Interviewer: The target is a fasciclin domain-containing protein from Gammaproteobacteria.

Target sequence: MKVRALFPATALCTIFALAGAPAAQAGGEKVSLVQKAIELNTEGPYVGAFDTLIAAVLAADPAVVSTLSDNSQETVFAPTDDAFAELDLTSDNIDDLDQATLTTVLLYHVAPGRRYAEDVVSGDRIRTLLKGKKGFFQVNGTVLTDNLGRTSNIIVTDQEADNGVIHAIDSVLLPVAP

Starting binder: DPELREELLREVERQWRVLERVFSPSFLRMVERRMEKGRLDKLKRLYEAMTGRFQGIFARFFEALMRFLQ

Predicted complex (target, then binder):
Amino acid sequence: MKVRALFPATALCTIFALAGAPAAQAGGEKVSLVQKAIELNTEGPYVGAFDTLIAAVLAADPAVVSTLSDNSQETVFAPTDDAFAELDLTSDNIDDLDQATLTTVLLYHVAPGRRYAEDVVSGDRIRTLLKGKKGFFQVNGTVLTDNLGRTSNIIVTDQEADNGVIHAIDSVLLPVAP
Amino acid sequence: DPELREELLREVERQWRVLERVFSPSFLRMVERRMEKGRLDKLKRLYEAMTGRFQGIFARFFEALMRFLQ
């Protein structure tokens, strides 16, 4: 591995200042929805399945990370890397998307409240954090239908964080046409 | 001092190998892409979203890197 190639000279001069003082953050560990997504992606049966989602959350408006890290309970419908790949999106190119567009799509994947799969599959629609009439998607059992009539299946359920729950889905939900 | 610089580089490489034992190759590729492009805001955001062991492992890597670059 070429260490110097990993860091352009200007980036290297500022990384330490941005990293801050990590020792002060070691105590009182809350497993937020973002931390849980990273854990799912790192250990267990879903290793490497959520690289694109994590990159997308980092590329979006900072309010997305803040919302998924705060004390409010939310439910995340998390597309896998394969789901993103259907739209030709990967962790390598997700930063190229317009930030507002990416933020809109990500908010469409988050519902307020801690909703376990049993509650989700028994209902007929989900109100998301995306405001307005476009902020709903339809539910029929484990099948989600977006505003374009596209479907996504819930494939992994009830992955608990301290501030919510994650369900994995096999296609990206779209609130409006691209 | 070339001897000190080589020693510090070996420590950076040692800490990167710790990352390789914990995180998948594809995840580390995503991190490397952001480092190569100077996307420090995203790396800081990732670091701050982590807690516990994961955050500690990244902190040790970045500390080693800073010592090498001084």
């Amino acid at each position: 591995m070429k260490v110097r190639a990993l860091f352009p000279a200007t980036a290297l001069c500022t990384i330490f200042a941005l990293a801050g003082a990590p020792a002060a953050q070691a105590g009182g560990e809350k497993v937020s929805l973002v931390q849980k997504a990273i854990e799912l992606n790192t250990e267990g049966p879903y290793v490497g399945a959520f690289d694109t989602l994590i990159a997308a959350v980092l590329a979006a408006d900072p309010a997305v990370v803040s919302t998924l890290s705060d004390n409010s309970q939310e439910t995340v419908f998390a597309p896998t890397d394969d789901a993103f790949a259907e739209l030709d999106l990967t962790s390598d190119n997700i930063d190229d998307l317009d930030q507002a567009t990416l933020t809109t799509v990500l908010l469409y994947h988050v519902a307020p409240g801690r909703r376990y799969a049993e509650d989700v599959v028994s209902g007929d629609r989900i109100r998301t954090l995306l405001k307005g009439k476009k902020g709903f998607f339809q539910v029929n059992g484990t099948v989600l239908t977006d505003n374009l009539g596209r479907t996504s299946n819930i494939i992994v359920t009830d992955q608990e964080a301290d501030n919510g729950v994650i369900h994995a889905i096999d296609s990206v939900l779209l609130p409006v046409a691209p | 001092d070339p001897e000190l610089r080589e020693e510090l580089l070996r420590e950076v490489e040692r800490q990167w190998r710790v990352l390789e034992r914990v995180f998948s190759p594809s995840f580390l590729r995503m991190v490397e892409r952001r480092m190569e492009k100077g996307r420090l805001d995203k790396l800081k955001r990732l670091y701050e979203a982590m807690t516990g062991r994961f955050q500690g492992i990244f902190a040790r890597f970045f500390e080693a890197l800073m010592r090498f670059l001084q």

Designer: All structures and binding outcomes here come from computation, and none from measurement.

Interviewer: The first candidate is K44F, in the binder's third helix, where lysine rests on the target's L18. How does it compare with the start, our reference?

Designer: Predicted affinity falls. The ring lies against target A21 and P22 instead, and binder R39 loses its salt bridge to target D95. The bulk may be nudging the helix out of place.

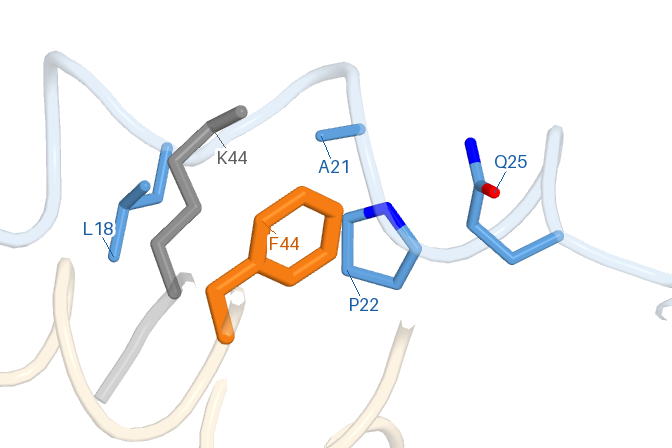
K44F beside target L18, A21, P22 and Q25, with the old side chain gray, the new one orange and the target's residues blue. Dashes in these pictures mark polar contacts in a single prediction; the text follows the consensus of the predictions, so the two can differ.

Interviewer: What about S24Y? This loop serine only grazes target V47, G48 and D51.

Designer: It scores far below the reference. No reliable pose emerges, so I can only infer that a large ring has too little room here.

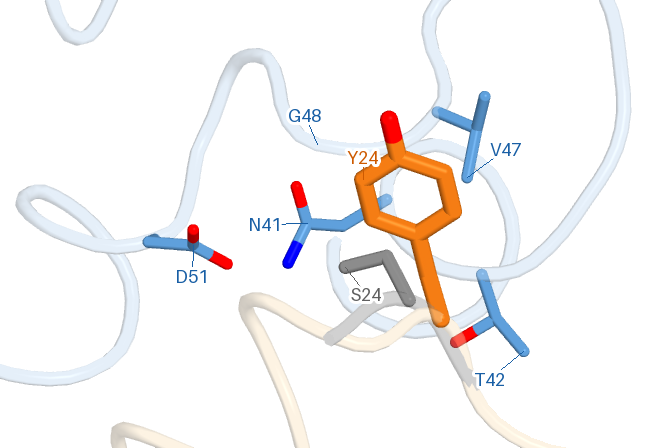
S24Y with target N41, T42, V47, G48 and D51.

Interviewer: L40I changes a third-helix leucine that sits against target A11, T14 and I15.

Designer: That comes out behind in the prediction. Isoleucine keeps no stable contact with the target. Both residues are hydrophobic, so the difference probably lies in how their shapes fit.

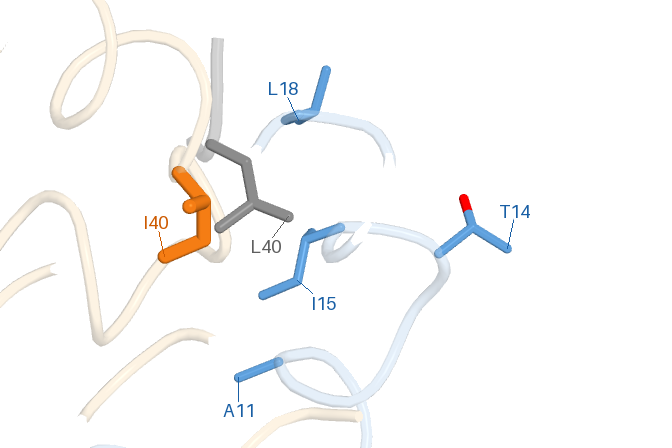
L40I with target A11, T14, I15 and L18.

Interviewer: And K44S, replacing the lysine on target L18 with serine?

Designer: Predicted affinity rises, making this the new reference. Serine only brushes L18, and binder R45 loses a hydrogen bond to the backbone of target A60, so the contacts don't explain the gain. Given the phenylalanine result, a small residue may simply fit more easily.

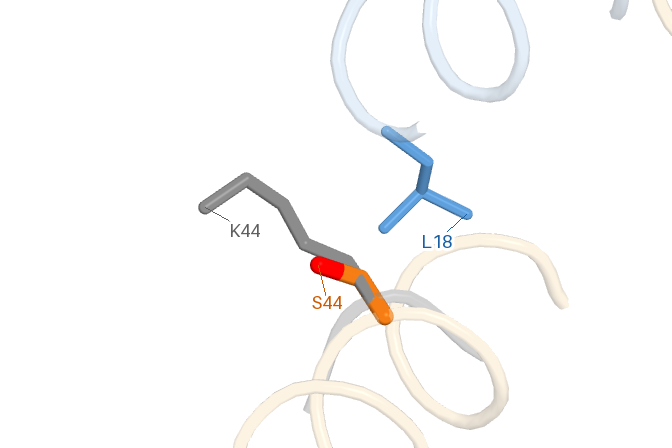
K44S next to target L18.

Interviewer: M35V is in the second helix, where methionine touches target F7.

Designer: It is far inferior by the score. Valine touches both L6 and F7 on the target, so the loss isn't obvious from its contacts. Its branched side chain is less suited to a helix, which may matter.

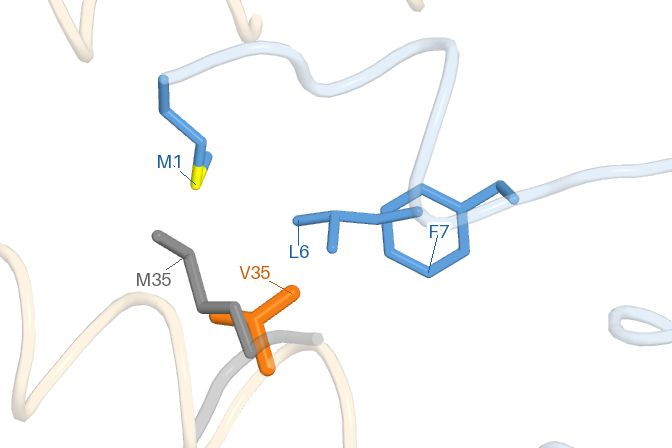
M35V with target M1, L6 and F7.

Interviewer: In the same helix, F27 leans on target I54 and hydrogen-bonds to target D51 through its backbone. What does F27M do?

Designer: Predicted affinity drops steeply, and the binder's placement becomes uncertain. A flexible methionine presumably can't reproduce the fit of the flat ring.

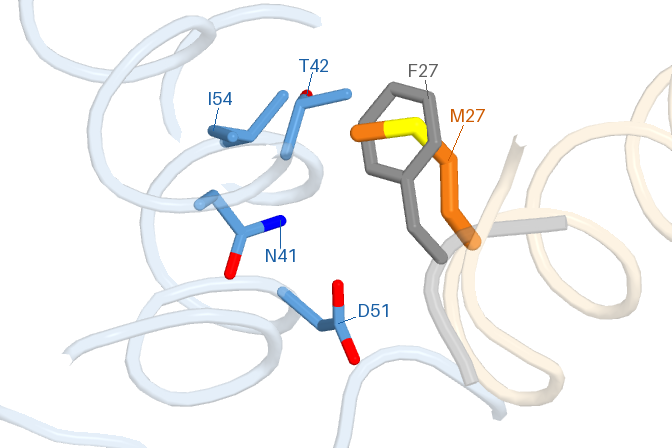
F27M with target N41, T42, D51 and I54.

Interviewer: How about L46K, at a third-helix leucine that meets target L58?

Designer: It falls far behind in the prediction, with no dependable pose. The likely cost is putting a charge into a hydrophobic contact, where it would be shielded from water.

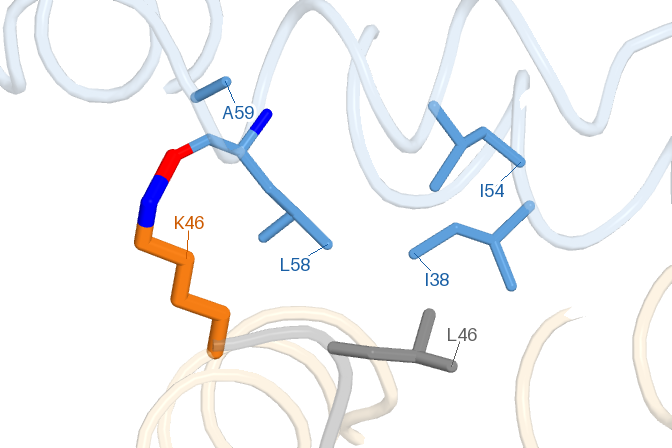
L46K with target I38, I54, L58 and A59.

Interviewer: Take L40Y. In the current reference, that leucine contacts target F7, A11, T14 and I15.

Designer: This scores far below the reference, and the complex can't be modelled with confidence. Tyrosine is probably too bulky for that space.

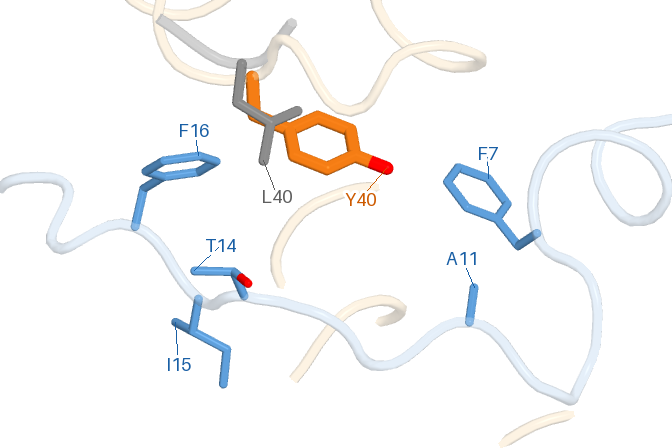
L40Y with target F7, A11, T14, I15 and F16.

Interviewer: K42L replaces a third-helix lysine lying against target L58, A59 and D95.

Designer: Predicted affinity is higher, so K42L joins K44S in the reference. The leucine only skims those residues, but binder K37 gains a salt bridge to target D95 and a hydrogen bond to the backbone of target D92. Leucine may suit the nonpolar L58 and A59 while leaving D95 to another lysine.

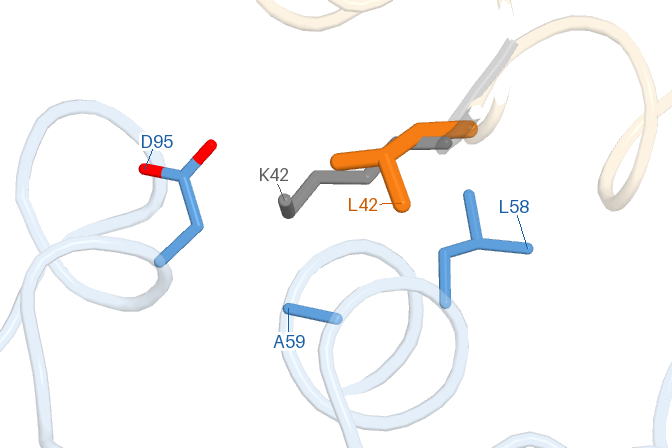
K42L with target L58, A59 and D95.

Interviewer: In the fourth helix, F54 covers target I38, E39 and T42. What happens with F54W?

Designer: Predicted affinity is lower. Tryptophan keeps those contacts and spreads to target Q35 and E43, but binder R53 loses its salt bridge to E43. The wider ring may crowd out that pairing.

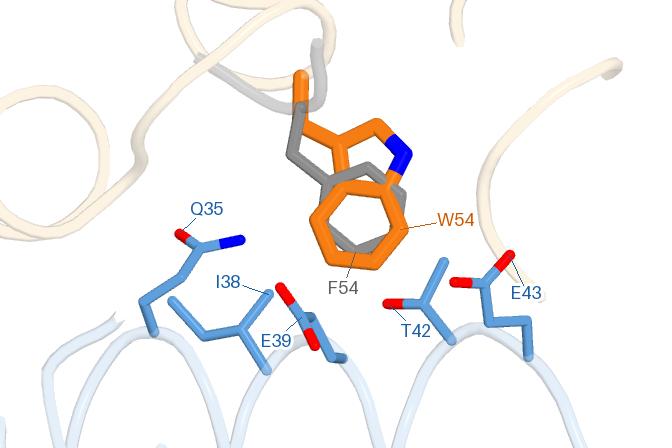
F54W with target Q35, I38, E39, T42 and E43.

Interviewer: G52P alters a loop glycine that makes only faint contact with target G27 and G28.

Designer: It scores about level, so the reference stays. Proline settles on target A24 and binder R39 pairs with target D95, while binder F27 and M50 lose contact with target I54 and I38, respectively. The gains and losses may cancel.

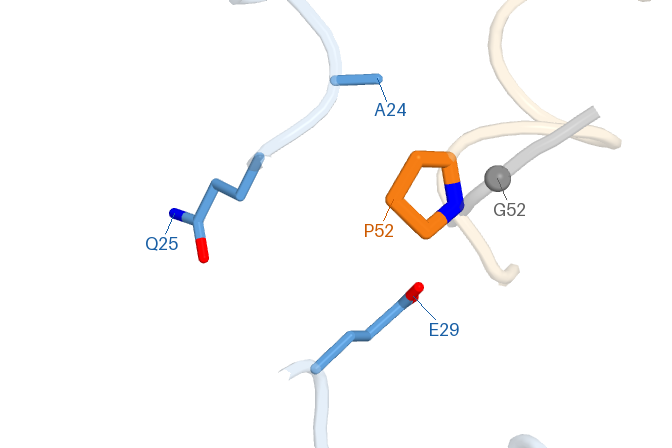
G52P with target A24, Q25 and E29, the old binder laid onto the new pose.

Interviewer: R45F replaces a third-helix arginine that hydrogen-bonds to the backbone of target L58. How does it fare?

Designer: Predicted affinity falls sharply, and no trustworthy pose is found. Phenylalanine's side chain can't donate that hydrogen bond, which may help to position the helix.

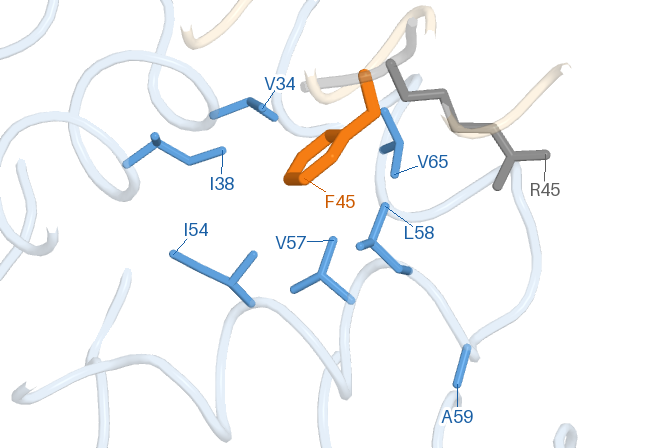
R45F with target V34, I38, I54, V57, L58, A59 and V65.

Interviewer: What of E13Y+W16E+V22A, all in the first helix? E13 grazes target M1 and V3, W16 rests on M1, and V22 brushes target T42.

Designer: The combination is inferior by the score. Y13 lies against M1 and V3, E16 only skims target M1 and K2, and A22 still brushes T42. Binder K37 also loses its hydrogen bond to the backbone of target D92. Giving up tryptophan's hydrophobic surface could be the cost, but the swaps can't be judged separately.

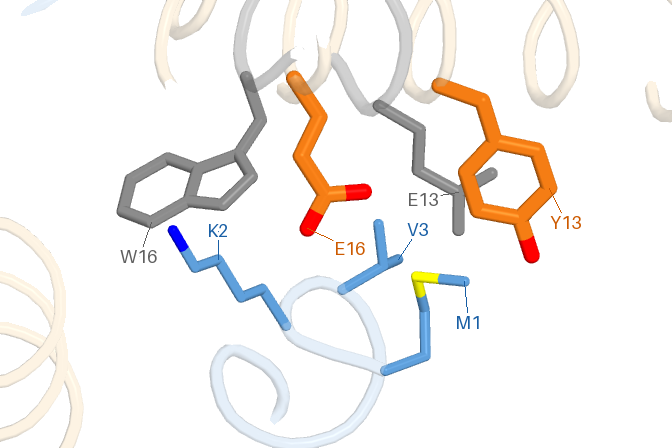
E13Y+W16E with target M1, K2 and V3.

Interviewer: Now F27W, where the phenylalanine sits against target I38 and I54.

Designer: It comes out far behind in the prediction. Tryptophan leaves both isoleucines and only grazes target N41, T42 and D51, while binder F54 also loses I38. With methionine scoring poorly too, the site appears to need phenylalanine's particular size and shape.

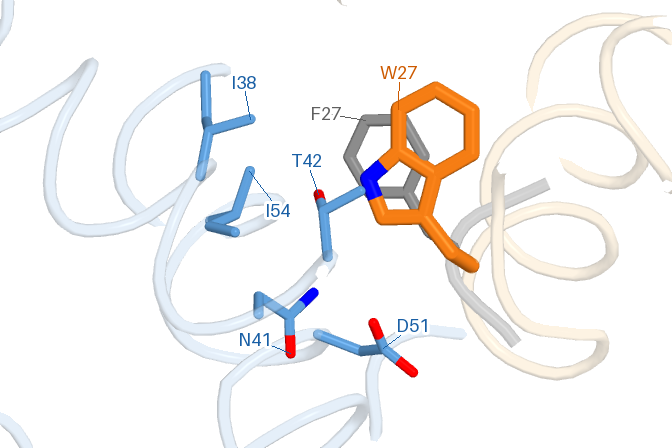
F27W with target I38, N41, T42, D51 and I54.

Interviewer: And L40T+F54Y+G56V? Here L40 touches target I15, F54 covers target I38, E39 and T42, and G56, in the fourth helix, skims target Q25.

Designer: Predicted affinity rises, and all three swaps carry forward. T40 rests on target T14, and V56 has no lasting target contact. Y54 keeps the ring's contacts and adds a hydrogen bond to target E43, with binder R53's salt bridge to E43 intact. That bond plausibly helps, though no single swap can take the credit.

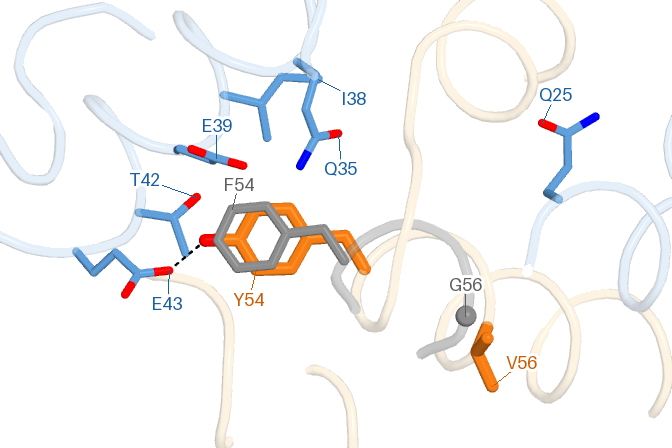
F54Y+G56V with target Q25, Q35, I38, E39, T42 and E43.

Interviewer: Which design is best overall?

Designer: That one, carrying L40T+K42L+K44S+F54Y+G56V. It scores far above the start, and its interface is modelled with confidence.

Final binder: DPELREELLREVERQWRVLERVFSPSFLRMVERRMEKGRTDLLSRLYEAMTGRYQVIFARFFEALMRFLQ

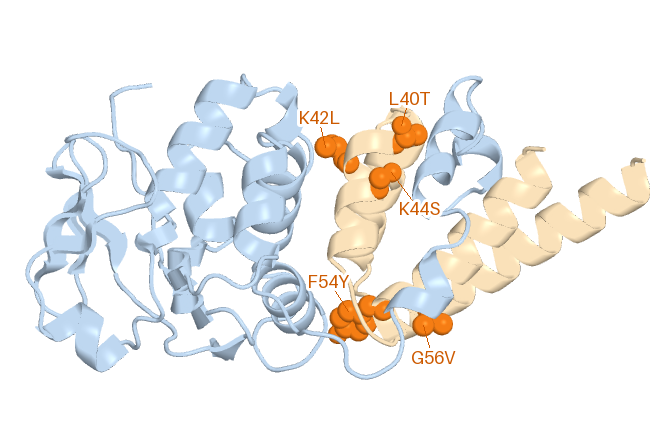
The whole final complex, with the target pale blue, the binder pale orange and side chains that differ from the start as orange spheres.

Interviewer: What does this target want from a binder?

Designer: The predictions favor well-fitted hydrophobic contacts: binder F27 on target I54, L46 on target L58, M35 near target L6 and F7, and a phenylalanine or tyrosine at binder position 54 over target I38, E39 and T42. Polar contacts surround these, with binder R45 bonding to the L58 backbone and binder R53 and Y54 meeting target E43. Binder R33, R34 and R39 pair with the target's acidic D92 and D95, though no candidate swaps them.

The predictions also favor a small serine at binder position 44 and leucine over lysine at 42, with threonine at 40 and valine at 56 supported only in combination with Y54. On the binder, they argue against aromatic rings at 24, 40, 44 and 45, tryptophan at 27 or 54, and lysine at 46. Even swaps that stay hydrophobic, such as F27M, M35V and L40I, lower predicted affinity, so shape seems to matter as much as chemical class.